# Mutations at the interface of a minibinder and a YHS domain-containing protein

The target is a YHS domain-containing protein from Bacteroidota.

Target sequence: MKTIYGVMLFILIVGQAHGQSDDVRKKQYNVKNAVALGGYDAVSYFDGKPQEGASEFKTVYKGLVYEFVSQSNLTKFTANPGKYEPAYGGWCAFAMGESGEKVKVDPETYTILDGKLYLFYNFWGNNTLTDWKKNEKKLKEAGDRNWDKFVH

Starting binder sequence: MSREEFRRRMREFFEKMGAKERDIEPAIDIYDKLVETGILTEEEAEDVRHIVMFMSPEQKRNLEEILREA

Predicted structure:
């Protein structure tokens, strides 16, 4: 039966591609127990008030767990997840631009650039957002290239 | 130097670097442990690597001097 054979082949192709994409994201993104952003609400950054989410308002998007402060923010995220996901998997944008290294972030040290969330290392007296702003355009261009190598 | 004097100098170092108040004591604890035992957890060792990674050459030299005298 040609129809049944074709459907089985299509399912195998789609299933394989999807699983590889989710596995790459889980491996490359800055997550702990698959939880992105250290459990901070991705939508809250765009209101200028980064806030920790709660486990009762969560969703899984392409293998990663996102937590929110409210049902309203969860709904906003699910309507447009790509808008709210962080650049560079949530790794420090300065380090990604400067050297291509994955470095942890302070979830409250951030900037929104061209509608996209960027996060930064800010510990022990080193606020890398300050260094990022000194050369933002070049660091973004380099960071985009470096991040592409991890996910493609 | 005494352990008290070491911790006081490390506090001054991180304060001059502009460390957040909540970061100062934990940073001192990591370096105190390093000097006293030479043994850090994997997470503590990664923290030390990142602390040093973003320091200026002058800050690195100042930190090294404190550690050498400990």
């Amino acid at each position: 039966m040609k129809t049944i054979y074709g459907v089985m082949l299509f399912i195998l192709i789609v299933g394989q591609a999807h699983g590889q994409s989710d596995d790459v994201r889980k491996k490359q993104y800055n997550v702990k127990n698959a939880v992105a952003l250290g459990g901070y609400d991705a939508v809250s950054y765009f209101d200028g008030k980064p806030q920790e989410g709660a486990s009762e308002f969560k969703t899984v998007y392409k293998g990663l767990v996102y937590e929110f402060v409210s049902q309203s923010n969860l709904t906003k995220f699910t309507a447009n997840p790509g808008k709210y996901e962080p650049a560079y998997g949530g790794w420090c944008a300065f380090a990604m631009g400067e050297s291509g290294e994955k470095v942890k972030v302070d979830p409250e040290t951030y900037t929104i650039l061209d509608g996209k969330l960027y996060l930064f290392y800010n510990f022990w007296g080193n606020n890398t957002l300050t260094d990022w702003k000194k050369n933002e355009k070049k660091l973004k261009e380099a960071g985009d290239r470096n991040w592409d190598k991890f996910v493609h | 130097m005494s352990r008290e004097e070491f911790r006081r100098r490390m506090r001054e170092f991180f304060e001059k670097m502009g460390a957040k108040e909540r970061d100062i004591e934990p940073a001192i604890d990591i370096y105190d442990k390093l000097v006293e035992t030479g043994i850090l957890t994997e997470e503590e060792a990664e923290d030390v690597r990142h602390i040093v990674m973003f320091m200026s050459p002058e800050q690195k030299r100042n930190l090294e001097e404190i550690l050498r005298e400990a």

Nothing here is measured in a laboratory: structures and outcomes alike are computed predictions.

## The binder's third helix and its neighbours

The first mutant carries F54P, and its predicted affinity for the target worsens. Binder Phe54, in helix 3, rests against target Phe94, Val103, Tyr121, Asn126 and Thr128. With proline, the binder cannot be placed reliably, probably because proline both removes the aromatic ring and disturbs the helical backbone.

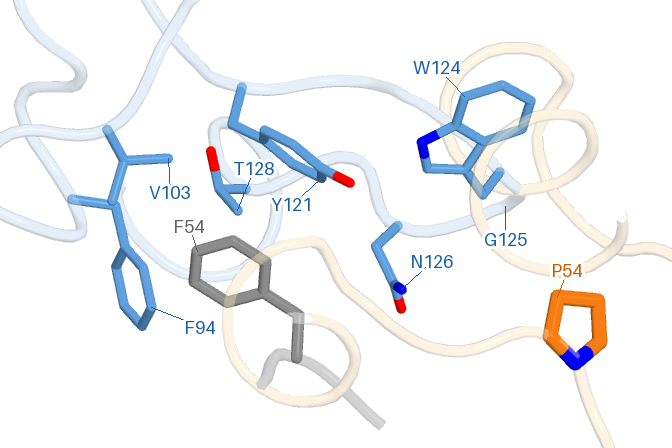
F54P laid onto the earlier pose, with the old side chain gray, the new one orange, and target Phe94, Val103, Tyr121, Trp124, Gly125, Asn126 and Thr128 blue. Only one of the repeated predictions is pictured each time, with dashes for its possible hydrogen bonds; a bond that most other predictions lack is treated as absent in the text.

In the presence of D23S and I51R, modelled binding appears diminished. Binder Asp23 and Ile51 both lie against target Trp124; Asp23 also hydrogen-bonds to its backbone, and the Ile51 backbone to target Asn126. The mutant's position is uncertain. A lost hydrogen bond or a charge in a nonpolar contact could be responsible.

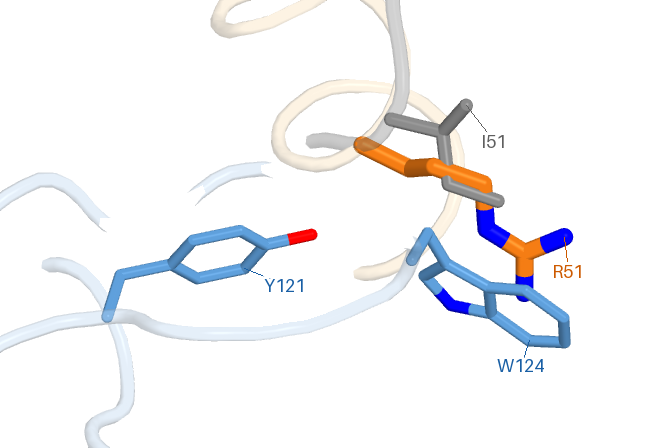
I51R beside target Tyr121 and Trp124.

The predicted interaction between the target and the I51G mutant suffers, and no dependable complex emerges. Glycine removes the side chain that meets target Trp124, a loss that the otherwise unchanged starting design apparently cannot absorb.

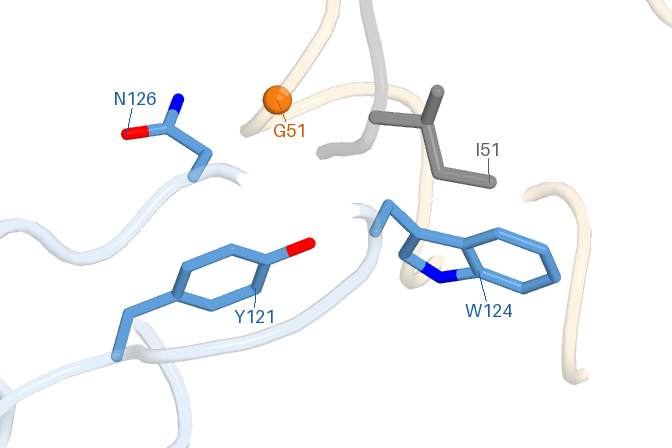
I51G with target Tyr121, Trp124 and Asn126.

Carrying F54Q and M55I, the binder is expected to attach less firmly. Binder Met55, in a loop, only grazes target Asn126, whereas Phe54 covers a broad, partly aromatic patch. Polar glutamine seems the likelier cause, but the mutations are not separated and the new contacts are unresolved.

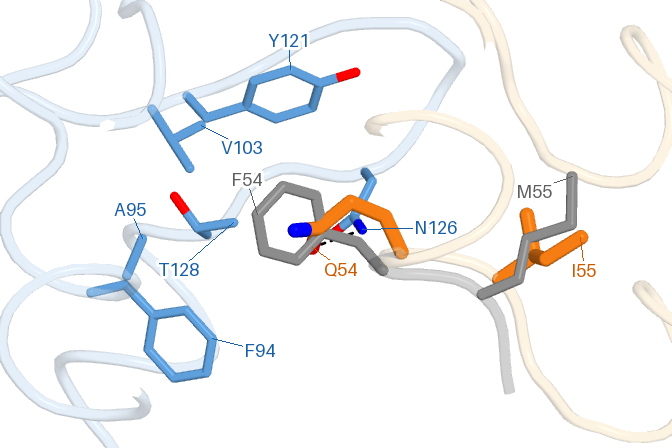
F54Q and M55I with target Phe94, Ala95, Val103, Tyr121, Asn126 and Thr128.

Against the best design so far, still the starting sequence, A19Y with I30F is predicted to make a poorer binder. Binder Ala19 sits against target Trp124 from a loop, and Ile30 brushes it from helix 2. The mutant finds no clear placement, perhaps because the added rings crowd the tryptophan.

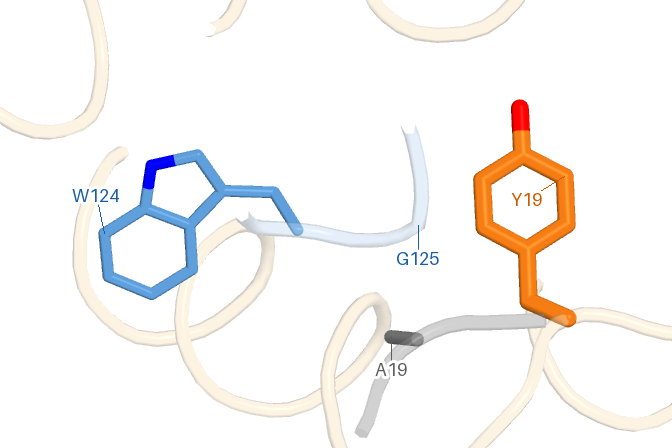
A19Y laid onto the earlier pose, near target Trp124 and Gly125.

Under R49F, interaction with the target is predicted to be disfavoured. Binder Arg49 forms a salt bridge with target Glu101, which phenylalanine cannot reproduce. The mutant's binding geometry is uncertain, but the result suggests that this charge pairing is useful.

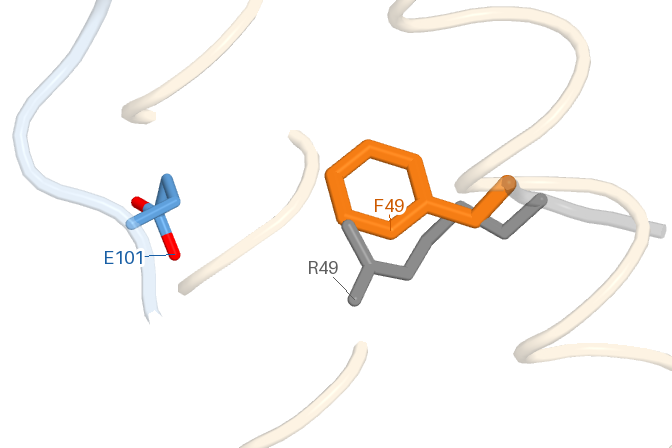
R49F beside target Glu101.

## Target Trp124 and the adjoining patch

With M17H and I51G together, predicted affinity improves greatly, and this mutant becomes the best design so far. Binder Met17, in helix 1, lightly contacts target Trp124, Gly125 and Asn126, while His17 grazes only Gly125. Gly51 gives up the isoleucine's close contact and backbone hydrogen bond, merely skimming target Tyr121, Trp124 and Asn126. Elsewhere, binder Phe14 and Ile30 settle against Trp124 as Pro26 loses that contact, and binder Lys20 reaches target Asn122.

Since I51G alone is unfavourable, His17 makes the difference when Gly51 is present, although its effect alone is unknown. The pair may let the helices close differently around the tryptophan.

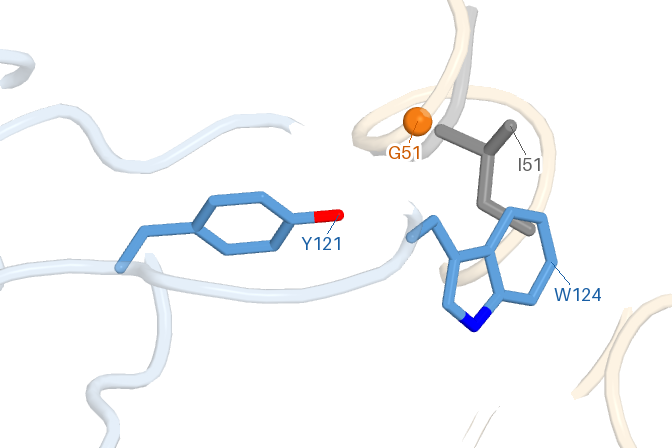
I51G with target Tyr121 and Trp124.

When H50I and F54N are added to this design, computed binding appears sharply diminished. Binder His50 lies against target Val103 and Tyr121, both also contacted by Phe54. Replacing the two rings with smaller side chains probably uncovers much of this surface, and no trustworthy arrangement remains.

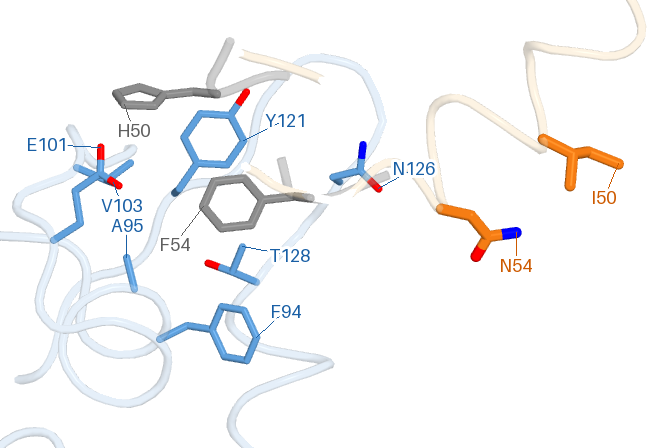
H50I and F54N laid onto the earlier pose, with target Phe94, Ala95, Glu101, Val103, Tyr121, Asn126 and Thr128.

The modelled interaction benefits from Y31F, which is carried forward alongside M17H and I51G. Binder residue 31, in helix 2, meets target Trp124 both before and after, so removing the hydroxyl may simply give the indole a less polar neighbour. Binder Arg22 gains a salt bridge with target Asp106. Meanwhile, binder Ile30 and Asp47 lose close contact with Trp124, as does binder His50 with target Tyr121, so the gain cannot be traced to one contact.

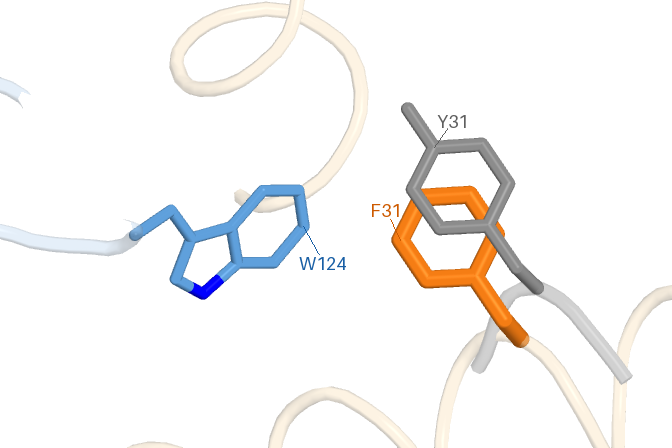
Y31F beside target Trp124.

## The binder's first and second helices

Carrying D23Y and I30F, the binder is expected to attach far less firmly. Binder Asp23 now only skirts target Asn122 and Phe123, and Ile30 makes marginal contact with target Trp124. The mutant has no well-defined position, suggesting that a light contact need not mean room for an aromatic ring.

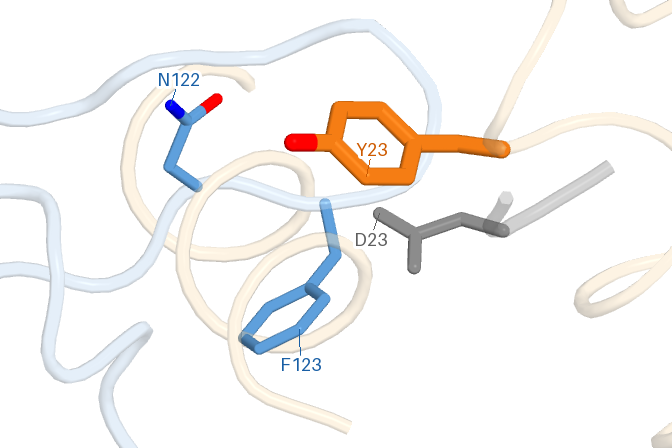
D23Y laid onto the earlier pose, near target Asn122 and Phe123.

Relative to the best design so far, A27M with F31L is predicted to give a much poorer binder. Binder Ala27 and Phe31 both press against target Trp124, and their replacements cannot be located with confidence. Methionine may overfill the alanine's space, leucine may lack the flat surface needed at position 31, or both.

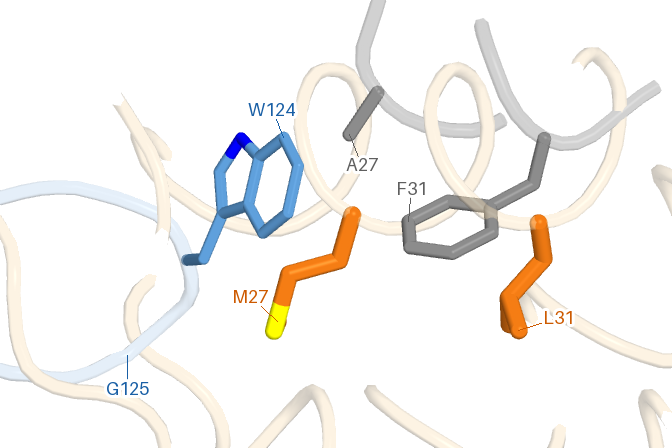
A27M and F31L laid onto the earlier pose, with target Trp124 and Gly125.

Under F13Y, the computed interaction is strongly disfavoured. Binder Phe13, in helix 1, has no consistent contact with the target, yet the mutant yields no reliable complex. The contacts do not explain this; the added hydroxyl might disturb the binder's own fold.

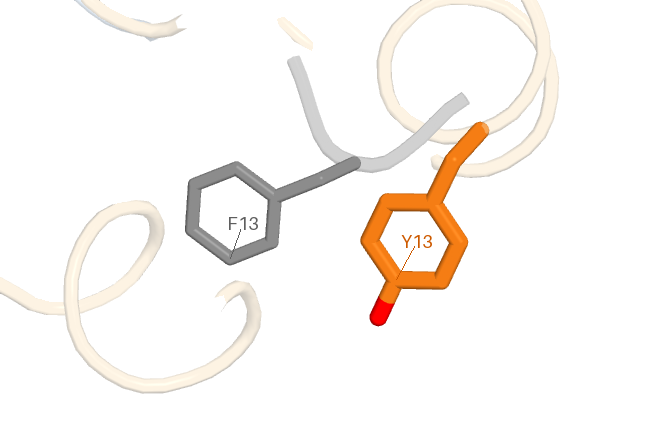
F13Y laid onto the earlier pose, with no target residue close enough to be drawn.

## The target's acidic residues

With M53H, predicted affinity is roughly maintained, and the mutation is not kept. Binder Met53 brushes target Glu101 and Val103, whereas His53 brushes target Glu98. Exchanging one marginal contact for another appears to matter little.

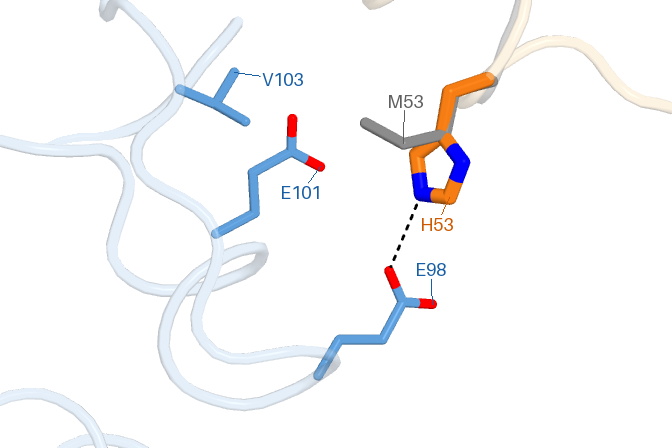
M53H with target Glu98, Glu101 and Val103.

In the presence of R22K, modelled binding appears essentially unaffected, and arginine stays. Binder Arg22 forms salt bridges with target Asp106 and Glu108, while Lys22, despite its like charge, holds no lasting contact. These bridges seem dispensable, as ion pairs often are when water competes for them.

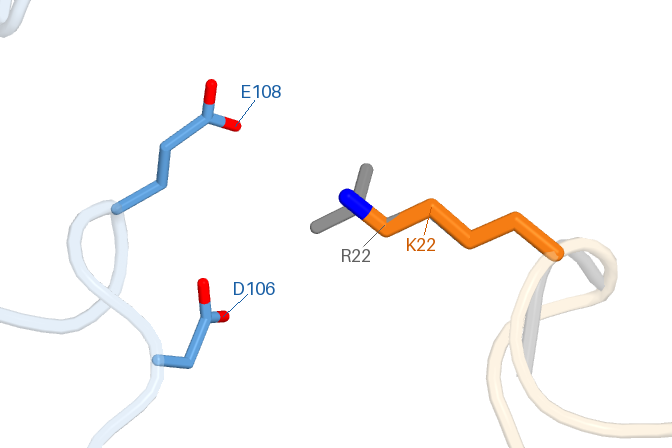
R22K with target Asp106 and Glu108.

## The side chains flanking target Trp124

The predicted interaction between the target and the mutant bearing R22H and F31W is about unchanged, and neither mutation is retained. Binder His22 loses the bridges to target Asp106 and Glu108. Binder Trp31 preserves the contact with target Trp124, which binder Asp47 also regains. A larger aromatic side chain thus appears acceptable at position 31, at least in this pairing.

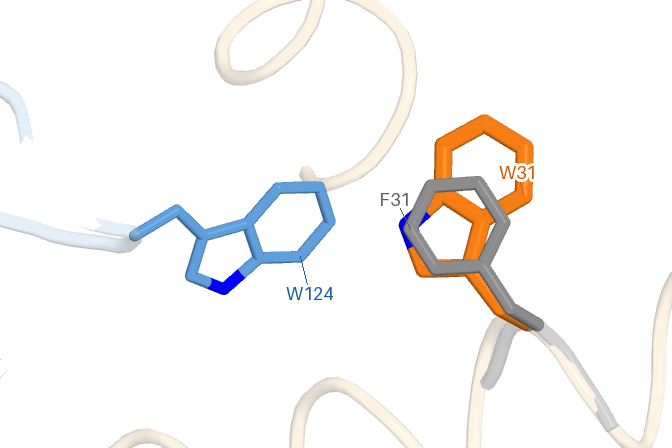
F31W beside target Trp124.

Carrying H17Y and V48E, the binder is predicted to hold the target much less firmly. Binder His17 just reaches target Gly125, while Val48, in helix 3, sits against target Trp124. The mutant's placement is unresolved. Burying a carboxylate beside the indole is plausibly costly, though the larger tyrosine may also interfere.

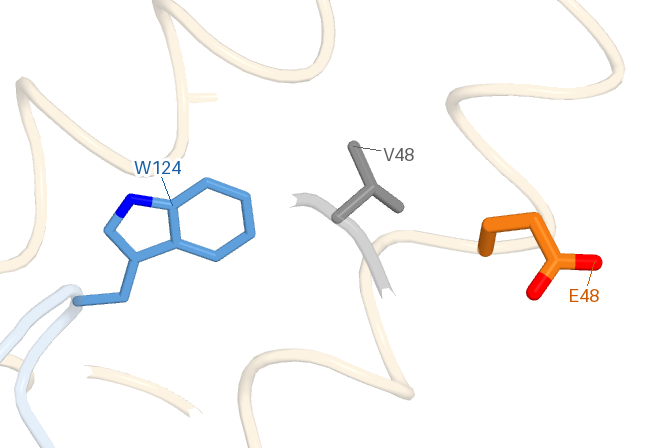
V48E laid onto the earlier pose, beside target Trp124.

Against the best design so far, F31G with M53I is predicted to leave a far poorer binder, with no settled binding geometry. Glycine removes the binder ring that meets target Trp124 and may loosen helix 2. This seems the likelier cause, since Met53 only grazes target Glu101 and Val103 and can give way to histidine, but an effect of isoleucine is not excluded.

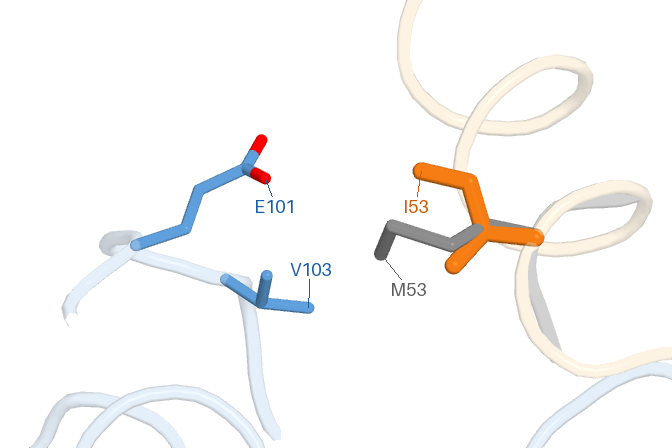
M53I with target Glu101 and Val103.

Under V48I and G51F, the interaction is expected to be largely unaffected, so the best design so far stands. Binder Ile48 keeps the valine's contact with target Trp124, and Phe51 lies against that ring where glycine hardly reaches it. Binder Ile30 and Asp47 also regain close contact with Trp124, while binder His50 recovers target Tyr121 but loses a hydrogen bond to target Glu101. Position 51 evidently need not be small, and added contact does not guarantee a better prediction.

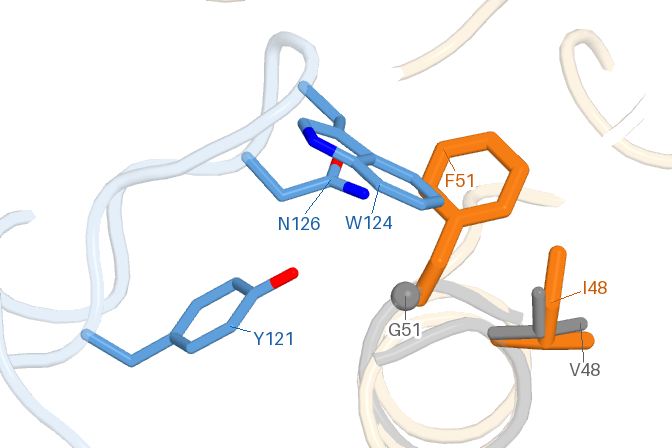
V48I and G51F with target Tyr121, Trp124 and Asn126.

## The interface as a whole

The best design overall carries M17H, Y31F and I51G. It is predicted to bind far better than the starting design, and its interface is modelled with confidence.

Final binder sequence: MSREEFRRRMREFFEKHGAKERDIEPAIDIFDKLVETGILTEEEAEDVRHGVMFMSPEQKRNLEEILREA

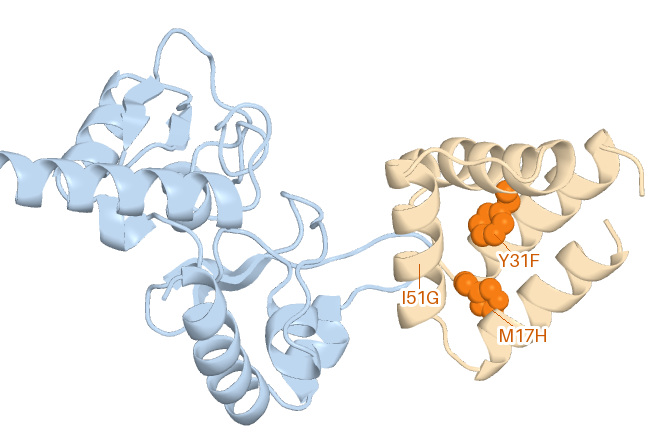
The final complex, with the target pale blue, the binder pale orange, and the side chains changed by M17H, Y31F and I51G as orange spheres.

The predictions favour a largely nonpolar enclosure for target Trp124, formed by binder Phe14, Ala19, Ala27, Phe31, Val48 and Met55. Position 31 suits an aromatic ring, with phenylalanine preferred to tyrosine. Paired mutations suggest, less conclusively, keeping positions 19 and 27 small and positions 30 and 48 aliphatic. His17 and Gly51 are favoured as a pair, although neither makes much direct contact.

The predictions also favour binder Phe54 on the patch around target Phe94, Val103 and Tyr121, with His50 alongside, and a positive side chain at binder position 49 facing target Glu101. Binder Lys20 and Asp47 pair with target Asp106 and Lys104 respectively, though their importance is untested, while positions 22 and 53 allow some variation. The changes to avoid, on these predictions, are removing the ring at binder position 31 or 54, adding a hydroxyl to Phe13, and probably placing bulk at positions 19, 27 or 30 or a new charge against target Trp124.